The site considered here on the transcriptional regulator MraZ, from the PVC group, poses a mixed chemical problem. Leucine, methionine and phenylalanine side chains from its helices and strands form a nonpolar surface, bordered by both acidic and basic residues. A binder has to cover the first while accommodating the second.

Target sequence: MNTLESKTEELFVGSYHHSLDPKRRLIIPSTWRSLLGDSLRLFVFPHPDKQCLFLYTLQEMNRRLAQLRSADAVDENDHQAIRALTASADALAVDAQGRVRIKDELLAHAAVQNKVVLVGTLTRIELWSEEKFDLALPTDSPLAENTFFGSY

Starting sequence of the 91-residue helical minibinder: SKKKKKKEEEDAAAFWELAEELFDTLESNEDPDDGFDEFDAKFDKLKKSGELSAIVTLEMMVFMGTIDQLMRNEGMSVAELRAMARAERAQ

All structures and binding effects described here are computed, and none is measured experimentally. Each step mutates the reference, the best design so far, which is initially the starting sequence.

## Step 1: K7R and V62A

Binder Lys7, in helix 1, has no persistent target contact, while Val62, in helix 3, rests against target Leu58, Met61 and Leu65. The binder with K7R and V62A is predicted to outbind the starting design and becomes the reference. Arg7 forms a salt bridge with target Glu76 and lies against His79, and Ala62 only grazes the nonpolar surface. The new ion pair, relief of crowding, or both may be responsible.

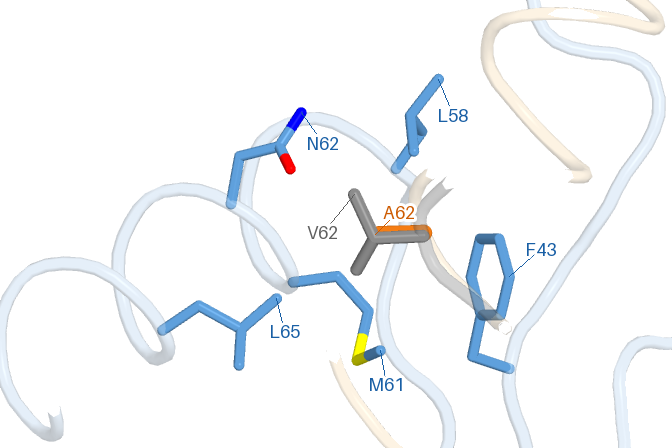
V62A is shown with the old side chain in gray, the new one in orange, and target Phe43, Leu58, Met61, Asn62 and Leu65 in blue. Throughout, dashed lines are the polar contacts of just the one model drawn; the text counts only contacts that most of the models share.

## Step 2: A62V and R72M

These helix 3 mutations replace the lightly engaged Ala62 and also Arg72, which contacts target Leu40. The variant is predicted to engage the target less strongly than the reference and is discarded. Val62 meets target Met61 and Leu65 again, and Met72 stays on Leu40. As in step 1, a smaller residue 62 may fit better, although neither step isolates it.

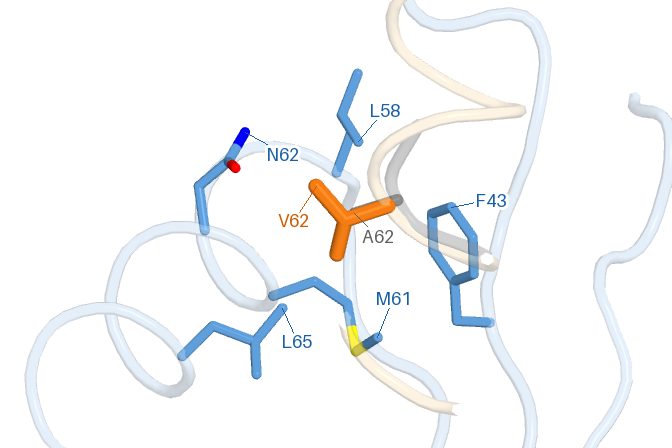
A62V is shown with target Phe43, Leu58, Met61, Asn62 and Leu65.

## Step 3: L58M, G65V and R72Y

In helix 3, binder Leu58 sits against target Phe45, Met61, Leu65 and Thr86. Binder Gly65 skims target Arg41, Phe43 and Leu58, and Arg72 contacts target Leu40. With these mutations, the modelled complex seems much more loosely bound, so the reference stands. Met58 exchanges target Met61 for Phe148, Val65 presses on target Arg41 and Phe43, and Tyr72 has no lasting contact. Binder Asn73 also loses its hydrogen bond to target Asp38. Bulk in place of glycine may displace this end of the helix.

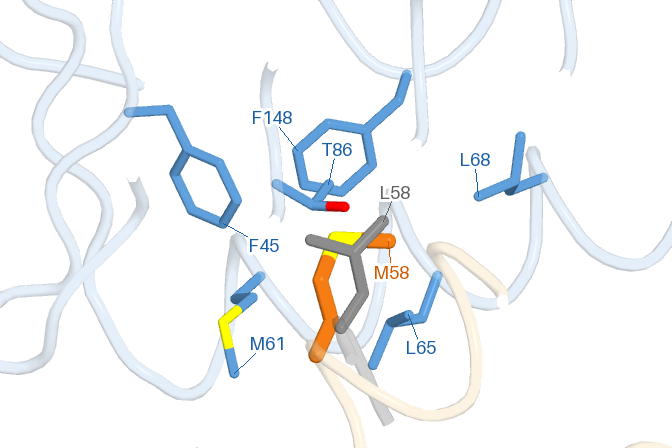
L58M is shown with target Phe45, Met61, Leu65, Leu68, Thr86 and Phe148.

## Step 4: I55M and N73K

Near opposite ends of helix 3, Ile55 contacts target Leu68 and Asn73 hydrogen-bonds to the backbone of target Asp38. The prediction for this pair is improved binding, and both mutations enter the reference. Met55 stays on Leu68, Lys73 lies along target Asp38 and Leu40, and binder Met61 gains target Phe45. Flexible methionine may settle more easily than branched isoleucine, and lysine may suit the acidic loop.

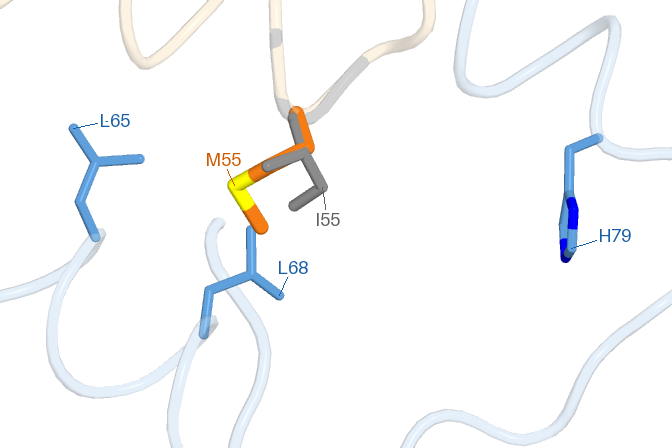
I55M is shown with target Leu65, Leu68 and His79.

## Step 5: R7A and L58F

In the current reference, Arg7 has no stable partner, whereas binder Leu58 contacts target Phe45, Met61, Leu65, Thr86 and Phe148. The binder with R7A and L58F is predicted to underperform the reference by a wide margin and is dropped. Phe58 adds target Leu68, but binder Lys47 leaves target Ala87, and the Leu52 backbone loses its hydrogen bond to target Arg83. The ring may be too large to fit without shifting its neighbors, though removing Arg7 could also contribute.

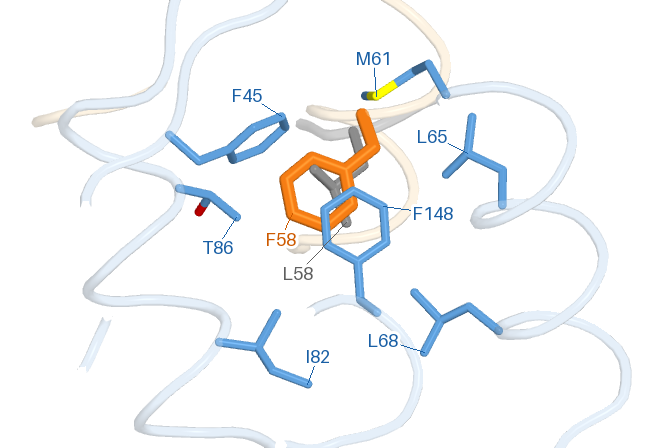
L58F is shown with target Phe45, Met61, Leu65, Leu68, Ile82, Thr86 and Phe148.

## Step 6: K4E, G50E and L58I

Lys4 in helix 1 brushes target Asp72, Gly50 in a loop brushes target Arg83, and binder Leu58 occupies its nonpolar pocket. This variant is expected to engage the target less strongly than the reference, which is retained. Glu4 has no steady partner, Glu50 grazes target Arg83 and Ala84, and Ile58 keeps the partners of leucine. The contacts do not explain the decline.

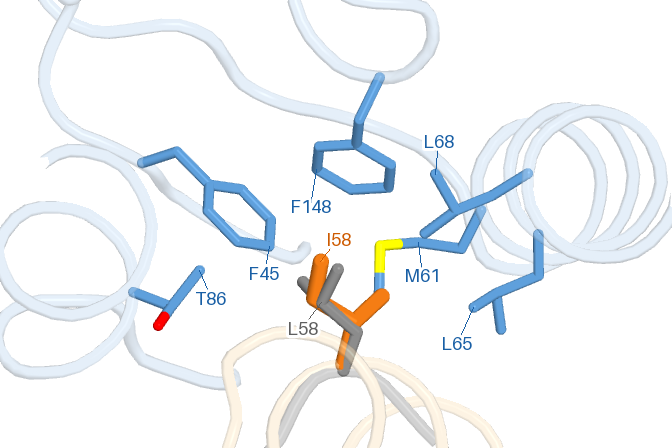
L58I is shown with target Phe45, Met61, Leu65, Leu68, Thr86 and Phe148.

## Step 7: S49A, T57V and R72Q

Ser49, in helix 2, makes no regular contact. In helix 3, Thr57 meets target Thr86 and Arg72 meets target Leu40. With these mutations, the modelled complex seems more tightly bound, and all three are carried forward. Their partners are unchanged, while the Leu52 hydrogen bond to target Arg83 and the contact of binder Leu58 with target Met61 disappear. The contacts offer no clear explanation, although valine may be cheaper to bury than the similarly shaped but polar threonine.

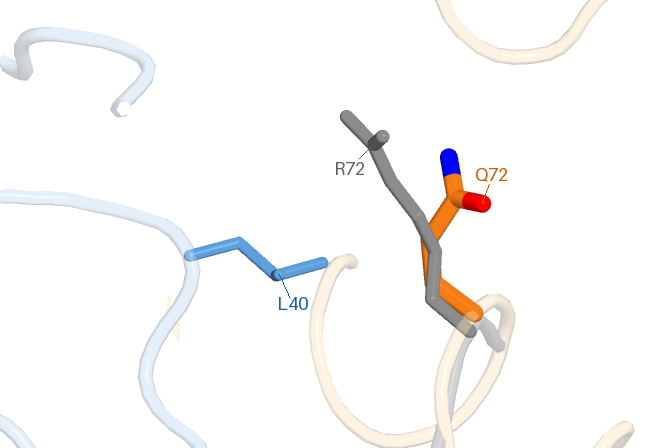
R72Q is shown with target Leu40.

## Step 8: M55F and K73F

Binder Met55 and Lys73 rest on target Leu68 and Leu40, respectively. The computed result of placing phenylalanine at both is poorer binding, and neither is kept. Phe55 adds target His79, as does Arg7, and Phe73 covers target Asp38 and Leu40. Despite the added contacts, a ring may be too rigid at position 55, or a poor substitute for a positive charge beside Asp38.

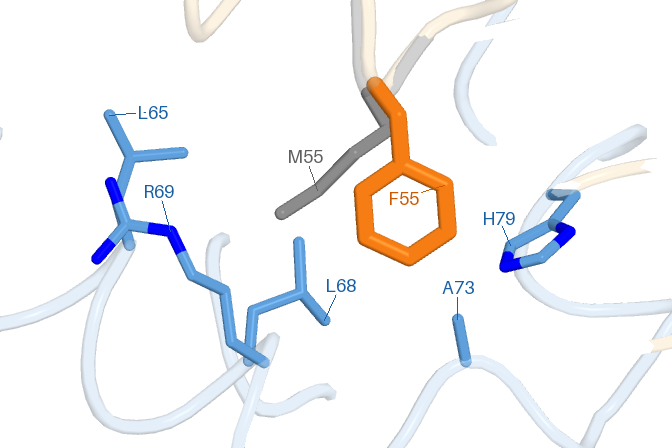
M55F is shown with target Leu65, Leu68, Arg69, Ala73 and His79.

## Step 9: L52Q, Q69Y and K73I

Leu52, in the loop before helix 3, grazes target Arg83, while Gln69 and Lys73 contact target Asp38 and Leu40, respectively. The binder with these mutations is predicted to underperform the reference and is set aside. Gln52 has no persistent contact, and Tyr69 and Ile73 keep the former partners. Binder Ala54 loses target Thr86 and binder Met61 loses target Phe45, suggesting that helix 3 sits differently.

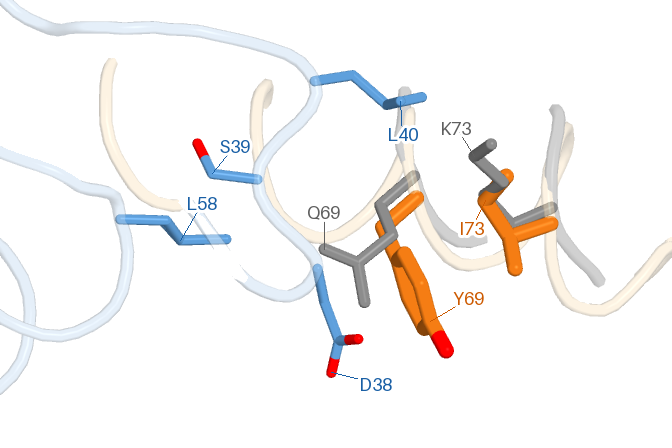
Q69Y and K73I are shown with target Asp38, Ser39, Leu40 and Leu58.

## Step 10: K4V and L52W

Binder Lys4 and Leu52 make only glancing contact with target Ala71 and Arg83, respectively. The variant is predicted to engage the target less strongly, leaving the reference unchanged. Val4 has no regular partner and Trp52 still only brushes Arg83. Binder Asp40 gains a salt bridge to target Arg41, but Ala54 again leaves target Thr86. Leu52 may help position the start of helix 3.

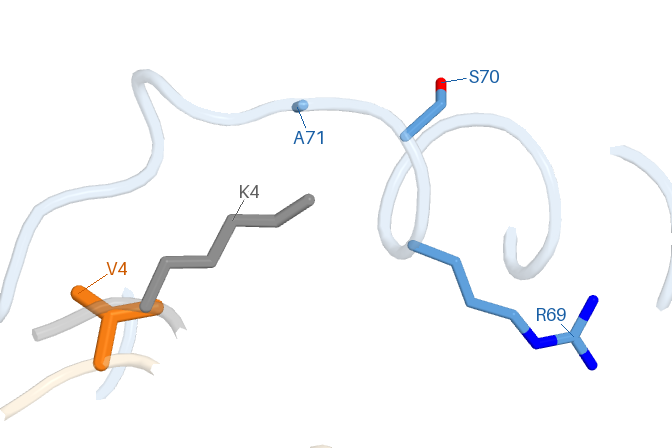
K4V is shown with target Arg69, Ser70 and Ala71.

## Step 11: F63N, Q69K and L70E

Of these helix 3 residues, only Gln69 has a steady partner, target Asp38. With the three mutations, the modelled complex seems about as tightly bound, and the reference stays. Lys69 remains on Asp38, while Asn63 and Glu70 stay unengaged, which probably explains their tolerance. Elsewhere, Arg7 pairs with target Glu76, a gain perhaps offset by binder Lys47 approaching the like charge of target Lys103.

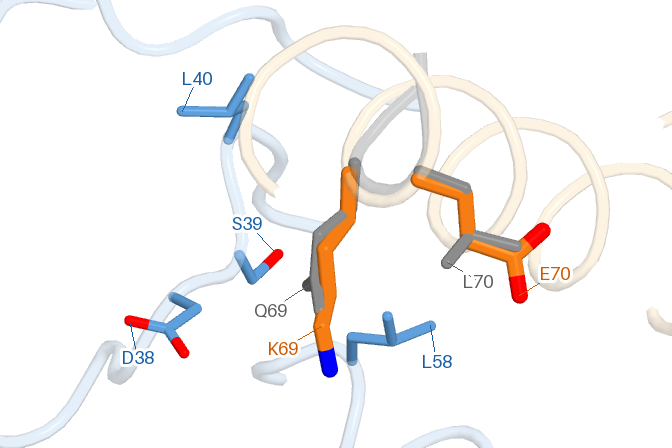
Q69K and L70E are shown with target Asp38, Ser39, Leu40 and Leu58.

## Step 12: D11N and T25A

Asp11 and Thr25 lie in helix 1 without lasting target contacts. The prediction for this pair is essentially unaffected binding, and neither is adopted. Asn11 and Ala25 are equally unengaged, so their chemistry probably matters little to the interface.

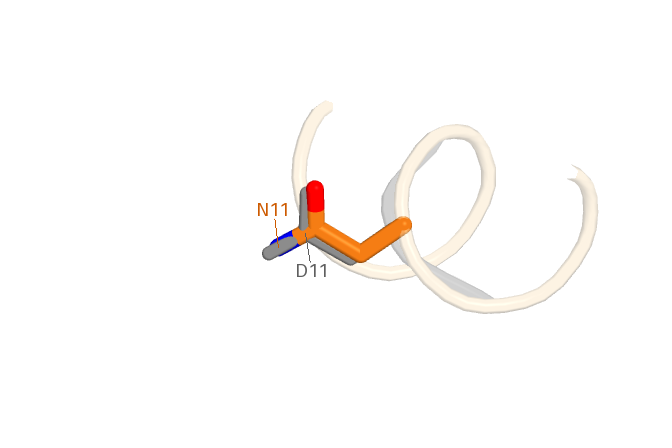
D11N is shown, with no target residue near enough to draw.

## Step 13: K47R, L52F and A54M

Lys47, in helix 2, lies against target Ala87 and hydrogen-bonds to the Ala89 backbone. Leu52 skims target Arg83, and Ala54 sits against target Arg83 and Thr86. The binder with these mutations is predicted to fall far short of the reference and is discarded. Arg47 bonds to the backbone of target Thr86, Ala87 and Ala89 but approaches the positive Lys103. Phe52 still skims Arg83, Met54 shifts to target Leu68 and Ile82, and binder Met61 loses target Phe45. Repulsion or excess bulk may outweigh the added hydrogen bonds.

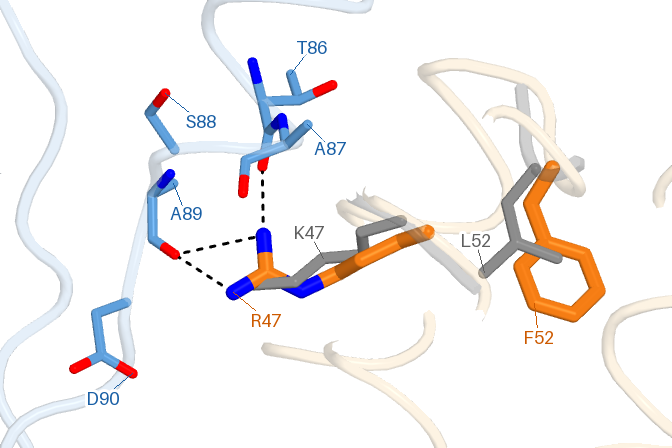
K47R and L52F are shown with target Thr86, Ala87, Ser88, Ala89 and Asp90.

## Step 14: F63N and R89K

Neither Phe63 in helix 3 nor Arg89 in helix 4 contacts the target consistently. The variant is expected to engage the target about as strongly as the reference, which is kept. Asn63 and Lys89 also lack partners, consistent with position 63 being permissive. Binder Ala54 loses target Thr86 here too, so that loss alone is unlikely to explain steps 9 and 10.

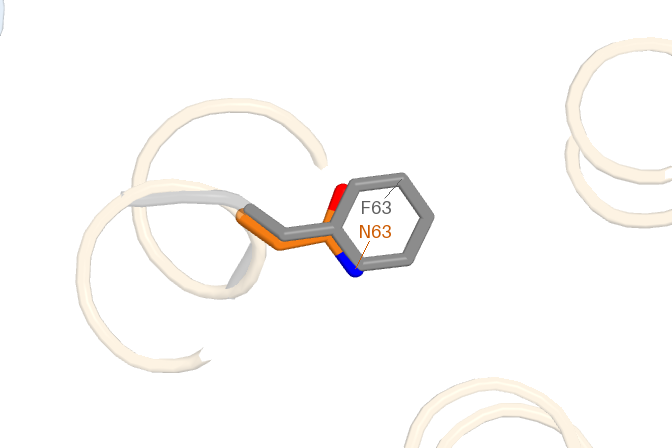
F63N is shown, with no target residue near enough to draw.

## Step 15: F36V and M55F

Phe36, in helix 2, lightly touches target Arg41, and Met55 rests on target Leu68. With these mutations, the modelled complex seems far more loosely bound, and both are rejected. Val36 still grazes Arg41, and Phe55 contacts target Leu68 and Arg69. This second decline with Phe55 suggests a poor fit for the ring, although shrinking Phe36 could also disturb the binder's own packing.

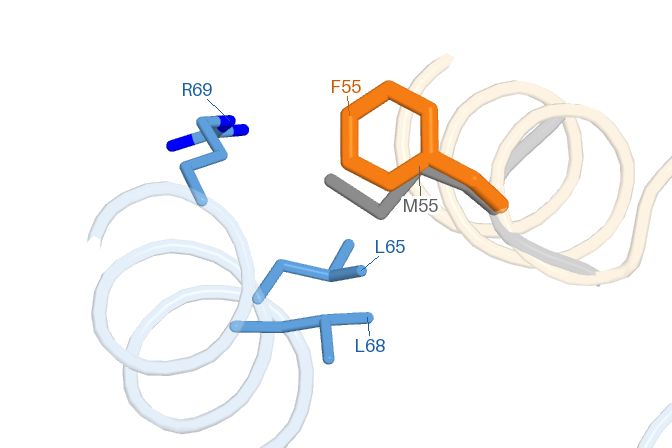
M55F is shown with target Leu65, Leu68 and Arg69.

## Step 16: R7I and L52K

In this reference, Arg7 lies against target Val74 and Asp78 and forms salt bridges with Asp75 and Asp78. Leu52 brushes target Arg83. The computed result is poorer binding, so the reference holds. Ile7 has no stable contact, Lys52 stays near Arg83, and binder Met61 loses target Phe45. The missing salt bridges and a positive charge beside Arg83 are both plausible causes.

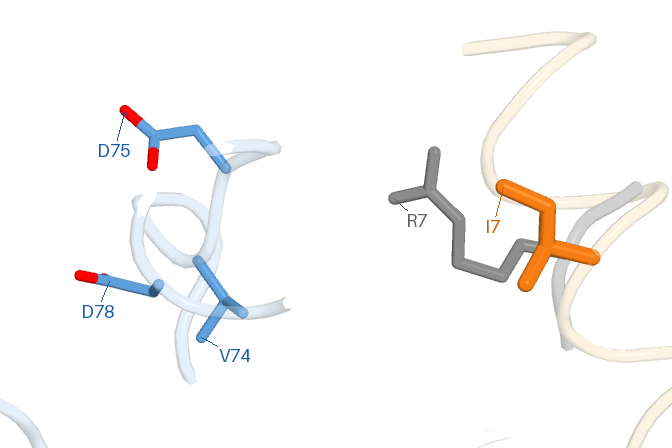
R7I is shown with target Val74, Asp75 and Asp78.

## The resulting design

The best design is that of step 7. It carries K7R, S49A, I55M, T57V, V62A, R72Q and N73K, and is predicted to bind far better than the start, with a confidently modelled interface.

Final sequence: SKKKKKREEEDAAAFWELAEELFDTLESNEDPDDGFDEFDAKFDKLKKAGELSAMVVLEMMAFMGTIDQLMQKEGMSVAELRAMARAERAQ

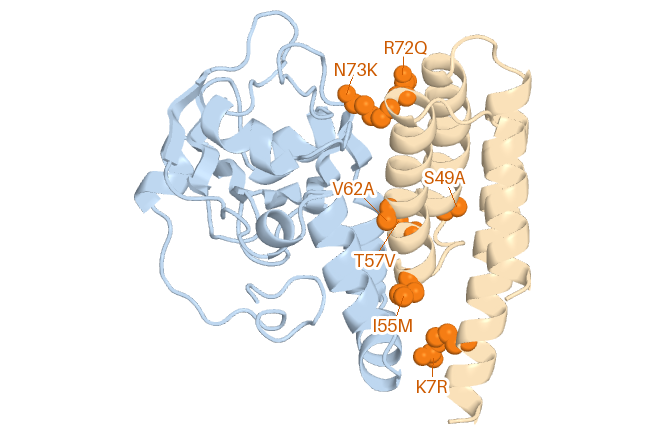
The whole final complex is shown with the target in pale blue, the binder in pale orange, and side chains that differ from the start as orange spheres.

The predictions favor a helix 3 that presents moderately sized nonpolar side chains. Binder Leu58 meets target Phe45, Leu65, Thr86 and Phe148, and binder Met61 covers target Phe43 and Phe45. Met55 rests on target Leu68 and Val57 on target Thr86, with small residues at binder positions 54, 62 and 65.

Around this core, the favored design pairs charges: binder Arg7 with the acidic stretch around target Asp75 and Asp78 (a contact that varies between models), Asp44 with target Lys103, Lys48 with target Glu105, Glu59 with target Arg69, and Asp68 with target Arg41. Binder Lys47 bonds to the target backbone, and the polar Gln69, Gln72 and Lys73 line the target loop at Asp38 and Leu40.

Because mutations are tested in groups, individual preferences remain inferences. The predictions argue against replacing binder Leu52 or Leu58, removing the charge at position 7, enlarging positions 54, 62 or 65, and placing aromatic rings at 55, 72 or 73. They favor a compact nonpolar face with a complementary polar rim over larger side chains that merely add contacts.